Biochemist: The target is FAD assembly factor SdhE from Gammaproteobacteria, and the binder is an antibody Fv. The prefixes H: and L: mark its heavy and light chains, numbered sequentially along each chain rather than by an antibody scheme.
Target sequence: MKNLQEKRQRLRWQCRRGMLELDLILQAFFDKNYLTLVPNDQDLFEQLLTYSDQELYSYLIKRQPMTDRAMQALMERISCGG
Starting Fv, heavy then light chain: VH: EVKLVESGGGLVQPGGSLTLSCATSGFSFKDSSMYWVRQTPEKRLEWVAYIFFMLDLTYYSDAVKGRFTISRDNAKNTLFLQMSRLKSEDTAVYYCARLEEYDVLYWGQGTSVTVSS VL: DVVMTQTPLSLPVSLGDQASISCRSSQSFVFSNGETNLHWYLQKPGQSPKLLIYKVSNRASGVPDRFSGSGSGTDFTLKISRVEAEDLGVYFCSQRLPGVSITFGGGTKLEIK

This is the structural model for those sequences.
């Protein structure tokens, strides 16, 4: 229980990127959806958080396409608010 | 060639109402998040309101919450600030500002609002 | 709840002097990437604020290299190595707080003696 709560707190903190638009959509998506995602999508979200702020801005805010179809689908879902 | 031009300022009595406009050009307004920021006569800068372009989300500082409304018309590339129940402490130059990367602001020219009897 | 204090409030200089402006935040805000988004704006007389320095030390496009920014944690400094007449005006530091709030320092007026 403690490790799970620590992981959730860490992931939520990682949603705070220092660009307001990213913070808003990432934190909203995380708070609403993360715990109900299937394990594969939870892993994709954690991988998404390792992207640079510039990459996240390009894919989530500017909606530039990417070649990874599973990650593209997750990013589209985040940009739409969940 | 980005332009932000505020208008609609003026002299108004306490308790009055005023609507500010910000005409924009030179960028994709519909894809931009915007602030209103004001500068008091003492030259202090204070954020007033924010509108997020991706969702129907608007935010207000505590000083104006319940009295001011931020809105936008994407077809006309125009941002608005509807102000009601104005107080003397609302006297300021009001700027619209485009939110950029790293939360840097690109500022308009400002429009002056004076609340005085 | 976060206060940004600039000193001095007024900085009279002669042209060619070095100038130094301090910005202190009552709390430190570091994002998950380890960076601090502390910015400096210059408002020249009769004009709106314009970006001068972003993310502590990065000069905006067209800003001469006589301007430099530094600092970390809660203490930040803007330096002008040789003041020119076009540098006169009011300097503001700024930082976004958690949520949508942006806080600004009280301003430092750079003016001729």
């Amino acid at each position: 229980m403690k490790n799970l709560q620590e992981k959730r707190q860490r992931l939520r903190w990682q949603c705070r990127r220092g660009m307001l638009e990213l913070d808003l959509i990432l934190q909203a998506f995380f708070d609403k959806n993360y715990l109900t995602l299937v394990p594969n999508d939870q892993d994709l979200f954690e991988q998404l958080l390792t992207y640079s702020d510039q990459e996240l801005y390009s894919y989530l805010i500017k909606r530039q396409p990417m070649t990874d179809r599973a990650m593209q689908a997750l990013m589209e879902r985040i940009s739409c608010g969940g | 060639e980005v332009k932000l031009v505020e208008s609609g300022g003026g002299l108004v009595q306490p308790g009055g109402s005023l609507t500010l406009s910000c005409a924009t050009s030179g960028f994709s307004f519909k894809d931009s998040s915007m602030y209103w920021v004001r500068q008091t006569p003492e030259k202090r800068l204070e954020w007033v309101a924010y509108i997020f372009f991706m969702l129907d989300l608007t935010y207000y500082s505590d000083a104006v919450k319940g009295r001011f409304t931020i809105s936008r018309d994407n077809a006309k590339n125009t941002l608005f600030l509807q102000m009601s129940r104005l107080k003397s402490e609302d006297t300021a130059v009001y700027y619209c500002a485009r939110l950029e990367e790293y939360d840097v602001l690109y500022w308009g020219q400002g429009t002056s609002v004076t609340v005085s009897s | 709840d976060v206060v940004m204090t600039q000193t001095p409030l007024s900085l009279p200089v002669s042209l060619g002097d070095q100038a130094s402006i301090s910005c202190r935040s009552s709390q430190s805000f570091v994002f998950s990437n380890g960076e601090t988004n502390l910015h400096w704006y210059l408002q020249k007389p009769g004009q709106s604020p314009k970006l001068l320095i972003y993310k502590v030390s990065n000069r905006a496009s067209g800003v001469p290299d006589r301007f430099s920014g530094s600092g970390s944690g809660t203490d930040f400094t803007l330096k002008i190595s040789r003041v020119e007449a076009e540098d006169l005006g009011v300097y503001f530091c700024s930082q976004r707080l958690p949520g949508v709030s942006i806080t600004f320092g009280g301003g430092t007026k750079l003016e001729i003696k």
Every structure and every outcome here is computed; no affinity has been measured.

Biochemist: The first candidate combines H:Met54 to Leu in CDR-H2, H:Asp103 to Ser in CDR-H3 and L:Phe29 to His in CDR-L1. Should I expect these to boost binding?

Structural biologist: No, expect a decline; the model ranks it plainly below the start. H:Met54 lies against target Ile61 and Ser79, while Leu54 only grazes target Ile25 and Ser79. H:Ser103 keeps a side-chain H-bond to the backbone of target Leu20 but loses Asp103's packing on target Met19 and Leu20. L:His29 loses a slight contact with target Arg16. Three substitutions move together, so none can be singled out. The start remains the incumbent.

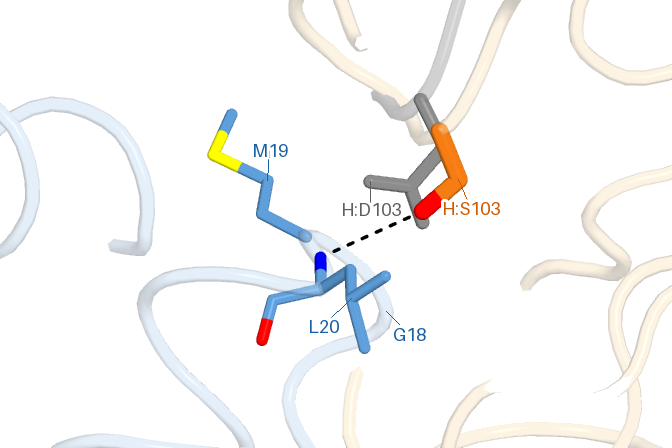
H:Asp103 to Ser near target Gly18, Met19 and Leu20, with the old side chain in gray, the new one in orange and the target in blue. The close-ups each come from a single predicted structure, whose polar contacts are dashed; only those that persist from model to model count as bonds in the text.

Biochemist: Next, H:Phe52 to Gln in CDR-H2, on the starting design. Is this variant predicted to be the better binder here?

Structural biologist: No, predicted worse. H:Phe52 packs on target Glu21, Leu24 and Ile25. Gln52 gains an H-bond to Glu21 and keeps Leu24, but loses Ile25. H:Tyr59 also gives up its contact with Leu24. A likely reason is that a polar side chain makes a poorer partner for the nonpolar Leu24 and Ile25, and the new H-bond doesn't make up for it. The start stays.

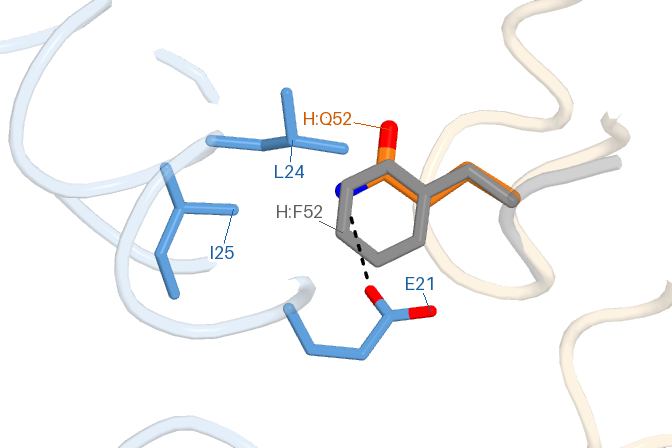
H:Phe52 to Gln near target Glu21, Leu24 and Ile25.

Biochemist: Now two CDR-H3 substitutions together: H:Leu99 to Val and H:Asp103 to Asn. Should they go into the affinity-maturation round?

Structural biologist: No; the pair is predicted to undermine binding. H:Leu99 packs on target Leu20 and Glu21, whereas the smaller Val99 just brushes Glu21. H:Asn103 loses Asp103's H-bond to the backbone of Leu20 and most of its packing. H:Ser33 also loses its H-bond to Glu21. L:Pro98 picks up target Arg16, apparently too little to compensate. The two effects can't be separated, and the incumbent is unchanged.

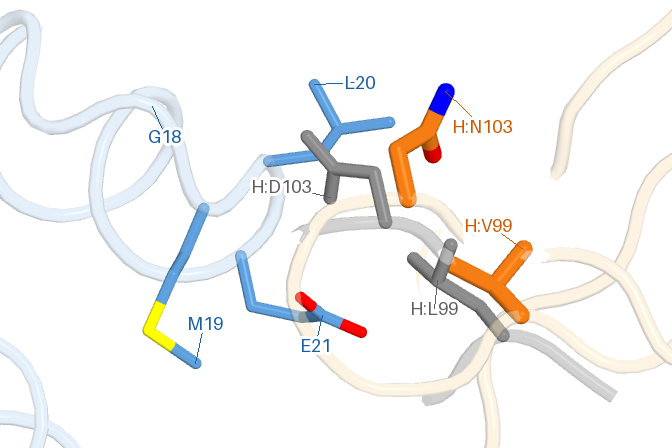
H:Asp103 to Asn and H:Leu99 to Val near target Gly18, Met19, Leu20 and Glu21.

Biochemist: What about H:Met54 to Leu with H:Asp103 to Ser, leaving L:Phe29 alone? Should I expect a boost?

Structural biologist: No, expect a steep decline. The model doesn't settle on a trustworthy pose, so there are no contacts to explain the result. It ranks even lower than the first candidate, which carried the same two substitutions plus L:His29. The start is still the incumbent, and neither substitution can be blamed by itself.

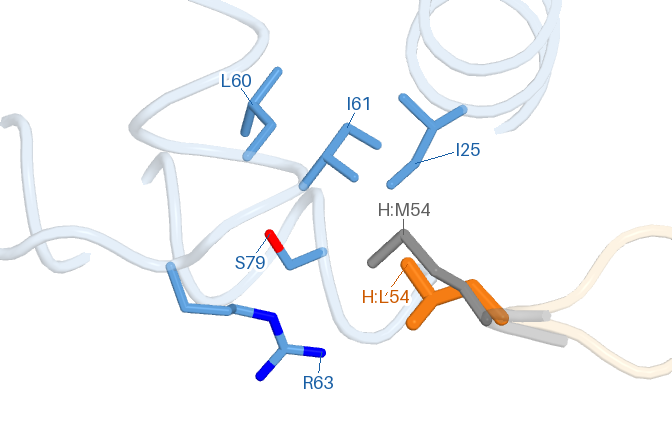
H:Met54 to Leu near target Ile25, Leu60, Ile61, Arg63 and Ser79.

Biochemist: H:Tyr59 to Lys, in CDR-H2. Is this variant predicted to be the better binder?

Structural biologist: No, predicted worse. H:Tyr59 packs on target Leu24; Lys59 makes no lasting contact with the target. Nearby, H:Tyr35 loses target Leu20, and H:Met54 swaps Ile61 for Ile25. The likely reason is that a charged, flexible lysine is a poor substitute for an aromatic ring beside a leucine. The start is kept.

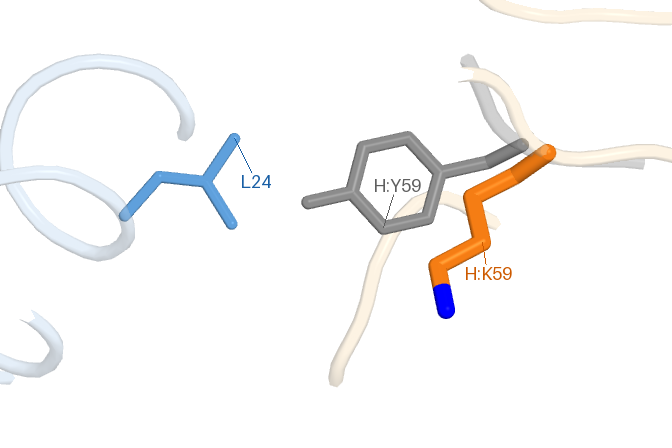
H:Tyr59 to Lys near target Leu24.

Biochemist: A candidate with three substitutions: H:Phe52 to Arg, H:Glu101 to Leu in CDR-H3 and L:Ser32 to Gln in CDR-L1. Should they go into the affinity-maturation round?

Structural biologist: No; together they are predicted to undermine binding badly, and no reliable pose emerges. What is at stake is clear from the incumbent: H:Phe52 on target Glu21, Leu24 and Ile25; H:Glu101 on target Tyr57; and L:Ser32 against target Trp13 and Gln14, with H-bonds to the backbone of Arg16. Which change does the damage is unknown. The start holds.

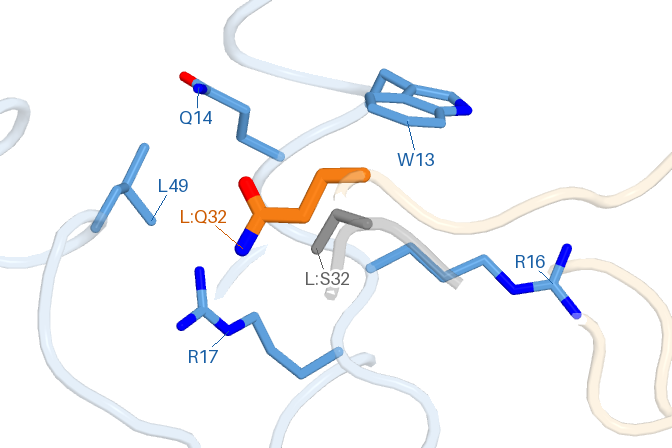
L:Ser32 to Gln near target Trp13, Gln14, Arg16, Arg17 and Leu49.

Biochemist: Another three: H:Tyr50 to Leu in CDR-H2, H:Asp103 to Tyr, and L:Val100 to Asn in CDR-L3. Should I expect a boost?

Structural biologist: No, expect a large decline, again without a dependable pose. In the incumbent, all three positions meet target Leu20: H:Tyr50 packs on it and on Leu24, H:Asp103 packs on it and H-bonds to its backbone, and L:Val100 packs on it. Disturbing all three at once may be costly, but the model can't divide the blame. The start remains.

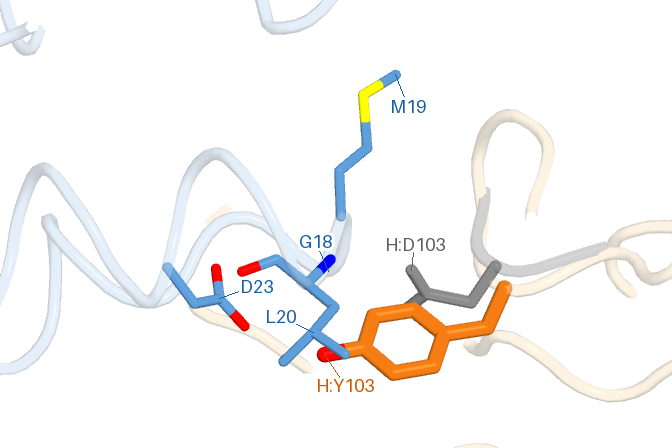
H:Asp103 to Tyr, with the variant laid onto the earlier design's pose, near target Gly18, Met19, Leu20 and Asp23.

Biochemist: H:Leu57 to Trp, in CDR-H2. Is this variant predicted to be the better binder here?

Structural biologist: Yes, predicted better. H:Leu57 has no steady contact with the target, while Trp57 packs on target Leu24 and Ala28. H:Leu55 also reaches target Cys80, and L:Val100 adds Leu24. H:Asp103 loses its packing on Met19 and Leu20, yet the balance is favorable. The likely reason is that a large aromatic side chain covers nonpolar surface that leucine leaves bare. Trp57 is carried forward in the new incumbent.

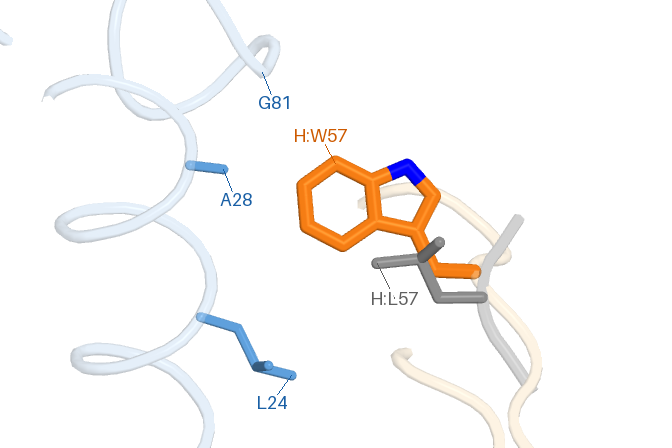
H:Leu57 to Trp near target Leu24, Ala28 and Gly81.

Biochemist: With Trp57 in place, H:Met54 to Leu by itself. Should it go into the affinity-maturation round?

Structural biologist: Yes; it is predicted to boost binding. H:Met54 packs on target Ile61 and Ser79; Leu54 keeps Ile61 and trades Ser79 for Arg63. The contacts are about as many as before, so they don't really explain the gain. The same substitution sat in two losing combinations earlier, both with H:Asp103 to Ser and both without Trp57. Leu54 joins the incumbent.

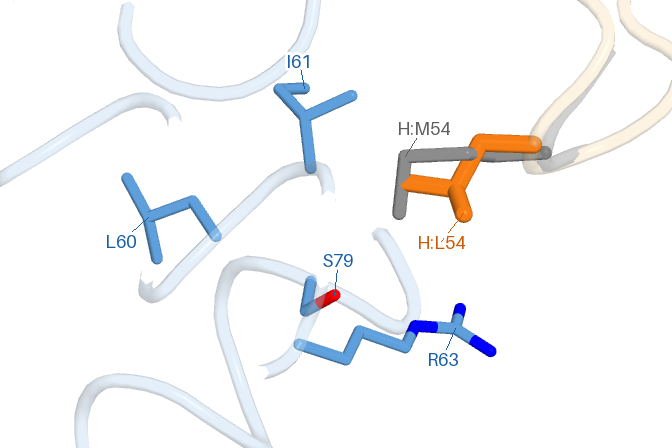
H:Met54 to Leu near target Leu60, Ile61, Arg63 and Ser79.

Biochemist: Three more heavy-chain substitutions: H:Lys30 to Ser in CDR-H1, with H:Asp56 to Gly and H:Thr58 to Ile in CDR-H2. Should I expect a boost?

Structural biologist: Yes, a boost is likely, though the reason is unclear. None of the three positions steadily touches the target before or after. The one reported gain is H:Trp57 adding target Ile25. Two of the substitutions flank Trp57, so an indirect effect is possible, but nothing isolates it. All three are carried forward.

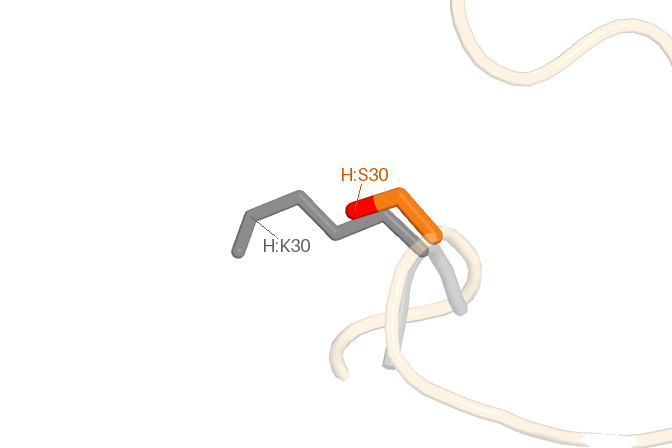
H:Lys30 to Ser, with no target residue close enough to be drawn.

Biochemist: H:Leu54 to Trp, on that updated design. Is this variant predicted to be the better binder?

Structural biologist: No, predicted far worse. H:Leu54 packs on target Ile61 and Arg63. Trp54 keeps Arg63 and gains a side-chain H-bond to the backbone of Ser79, but loses Ile61. Tryptophan's bulk may simply not suit this spot. The incumbent keeps Leu54.

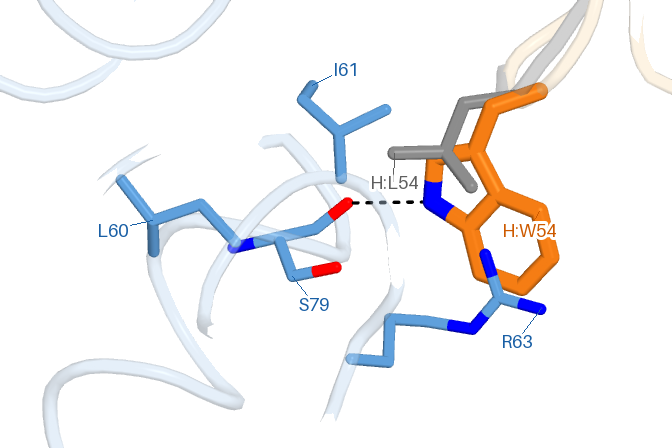
H:Leu54 to Trp near target Leu60, Ile61, Arg63 and Ser79.

Biochemist: Two light-chain substitutions: L:Ser32 to Thr in CDR-L1 and L:Arg96 to Glu in CDR-L3. Should they go into the affinity-maturation round?

Structural biologist: No; the pair is predicted to undermine binding severely, and the pose can't be trusted. In the incumbent, L:Ser32 packs on target Trp13 and Gln14 and H-bonds to the backbone of Arg16, while L:Arg96 forms a salt bridge with target Asp23. Glu96 would put a negative charge where that salt bridge needs a positive one, a plausible cost, but the share due to Thr32 is unknown. Neither is kept.

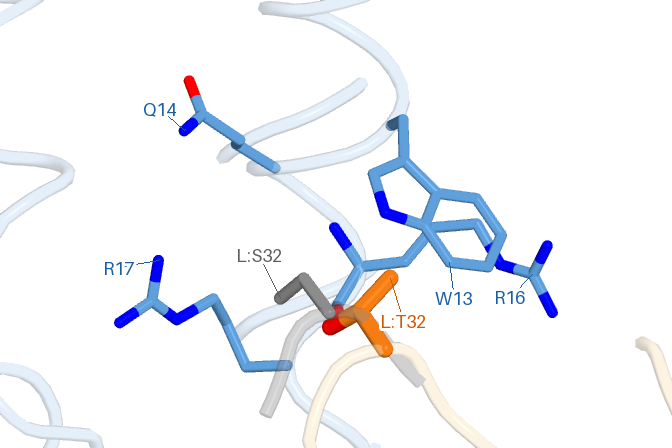
L:Ser32 to Thr near target Trp13, Gln14, Arg16 and Arg17.

Biochemist: H:Trp57 to Arg. Should I expect it to boost binding?

Structural biologist: No, expect a large decline. H:Trp57 packs on target Leu24, Ile25, Ala28 and Gly81; Arg57 makes only faint contact with Leu24 and Ala28. H:Leu54 and H:Leu55 lose their contacts too. CDR-H3 gains some, including an H-bond from H:Tyr102 to target Gln54, without rescuing the prediction. A charged side chain probably suits this largely nonpolar patch badly. Trp57 stays.

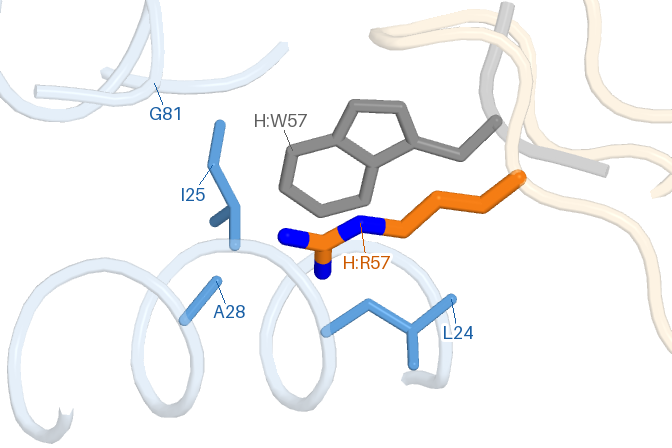
H:Trp57 to Arg near target Leu24, Ile25, Ala28 and Gly81.

Biochemist: In CDR-L1, L:Phe29 to Asp together with L:Phe31 to Asp. Is this variant predicted to be the better binder?

Structural biologist: Yes, predicted better. L:Phe29 only grazes target Arg16, whereas Asp29 forms a salt bridge with it. L:Asp31 keeps Phe31's contacts with target Arg16, Arg17 and Gly18. L:Asn33 gains an H-bond to the backbone of Arg17, and H:Asp103 again packs on Met19 and Leu20. Negative charge beside two arginines is the likely advantage, though the pair is never split. Both aspartates enter the incumbent.

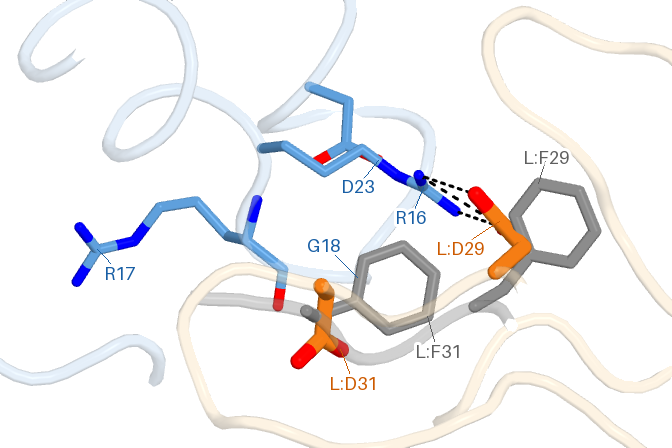
L:Phe31 to Asp and L:Phe29 to Asp near target Arg16, Arg17, Gly18 and Asp23.

Biochemist: L:Arg96 to Ile, alone. Should it go into the affinity-maturation round?

Structural biologist: No; it is predicted to undermine binding. Ile96 still packs on target Leu20 but can't form Arg96's salt bridge with target Asp23. It does remove a like charge near target Arg16, and the backbone of L:Val30 gains an H-bond to Trp13. L:Pro98, however, loses Arg16. The missing salt bridge is the likeliest cost, so Arg96 stays.

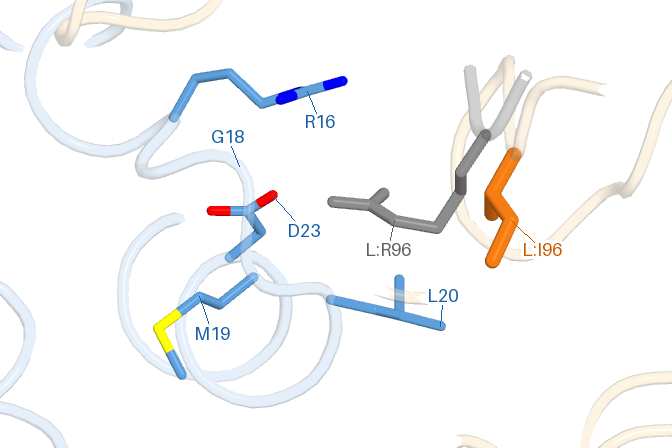
L:Arg96 to Ile near target Arg16, Gly18, Met19, Leu20 and Asp23.

Biochemist: H:Trp57 to Ser. Should I expect a boost?

Structural biologist: No, expect a decline, though a smaller one than with Arg57. Ser57 has no steady contact, so all of Trp57's packing goes. H:Leu54 and H:Leu55 shift onto target Ile25, but lose Arg63 and Cys80 respectively. Serine is probably too small and polar to cover this surface. Trp57 is retained.

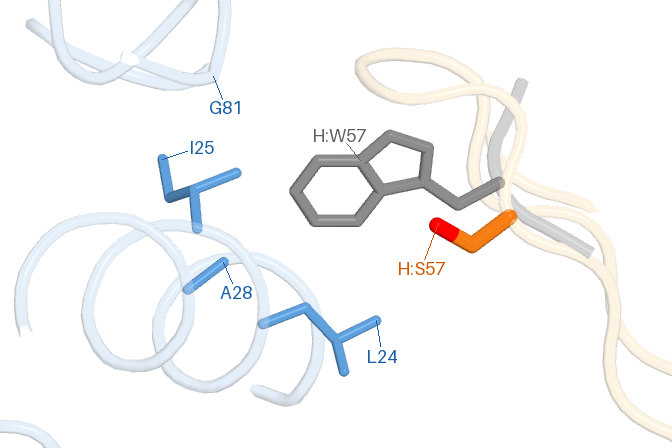
H:Trp57 to Ser near target Leu24, Ile25, Ala28 and Gly81.

Biochemist: H:Phe52 to His. Is this variant predicted to be the better binder?

Structural biologist: No, predicted far worse. His52 H-bonds to target Glu21 but loses Phe52's packing on Glu21, Leu24 and Ile25. H:Leu54 and H:Tyr59 lose contacts as well. As with Gln52, a polar contact with Glu21 doesn't seem to repay the lost nonpolar packing. Phe52 stays.

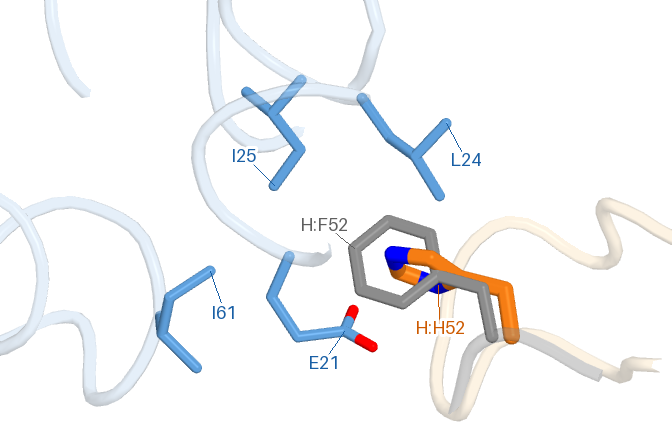
H:Phe52 to His near target Glu21, Leu24, Ile25 and Ile61.

Biochemist: L:Val100 to Asp, in CDR-L3. Should it go into the affinity-maturation round?

Structural biologist: No; it is predicted to undermine binding strongly. L:Val100 packs on target Leu20 and Leu24, and Asp100 reaches neither. H:Tyr50 loses Leu24 and H:Trp57 loses Ile25, despite scattered gains in the heavy chain. A charged side chain is likely a poor match for two leucines. The incumbent is unchanged.

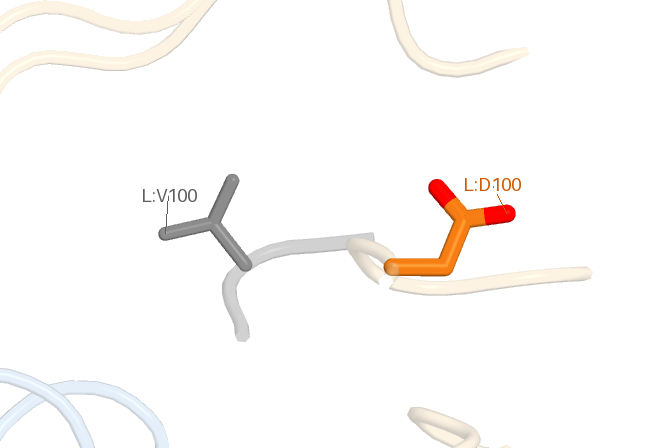
L:Val100 to Asp, with the old binder laid onto the new pose and no target residue close enough to be drawn.

Biochemist: Which design ends up on top, then?

Structural biologist: The one carrying H:Leu57 to Trp, H:Met54 to Leu, H:Lys30 to Ser, H:Asp56 to Gly, H:Thr58 to Ile, L:Phe29 to Asp and L:Phe31 to Asp. It is predicted to be far better than the start, with a confident modelled interface.
Final Fv, heavy then light chain: VH: EVKLVESGGGLVQPGGSLTLSCATSGFSFSDSSMYWVRQTPEKRLEWVAYIFFLLGWIYYSDAVKGRFTISRDNAKNTLFLQMSRLKSEDTAVYYCARLEEYDVLYWGQGTSVTVSS VL: DVVMTQTPLSLPVSLGDQASISCRSSQSDVDSNGETNLHWYLQKPGQSPKLLIYKVSNRASGVPDRFSGSGSGTDFTLKISRVEAEDLGVYFCSQRLPGVSITFGGGTKLEIK

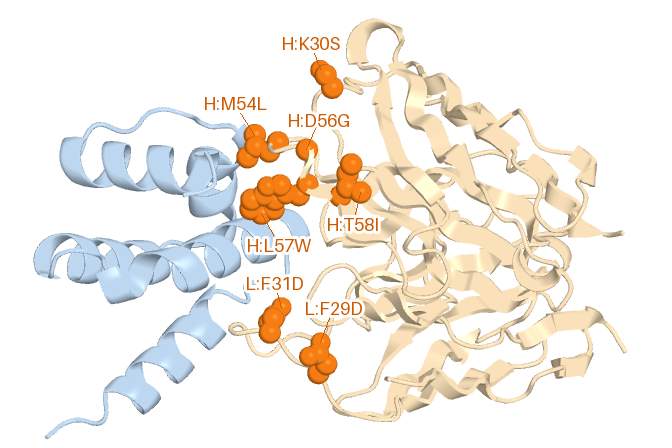
The whole final complex, with the target in pale blue, the binder in pale orange and the side chains that differ from the start as orange spheres.

Biochemist: What does this target want from a binder?

Structural biologist: The predictions favor a nonpolar, largely aromatic CDR-H2 against target Leu24, Ile25, Ala28 and Ile61. That means Phe at H:52, Trp at H:57 and Tyr at H:59, with Leu at H:54, where Trp fares far worse. Polar or charged replacements at 52, 57 and 59 all rank lower.

In CDR-H3, they favor keeping Leu99 and Asp103, with some doubt: Ser, Asn and Tyr at 103, and Val at 99, were tried only alongside other changes.

On the light chain, charge should complement the target: Asp at L:29 and L:31, as a pair, near Arg16 and Arg17, and Arg at L:96 facing Asp23. L:100 should stay nonpolar against Leu20 and Leu24. Ser at L:32 looks worth keeping, but Gln and Thr there were never tested alone.

The main things to avoid are charge against the leucine-rich surface, and giving up broad packing for a single H-bond. The gain from H:30, H:56 and H:58 is a reminder that some predicted improvements come without a contact to explain them.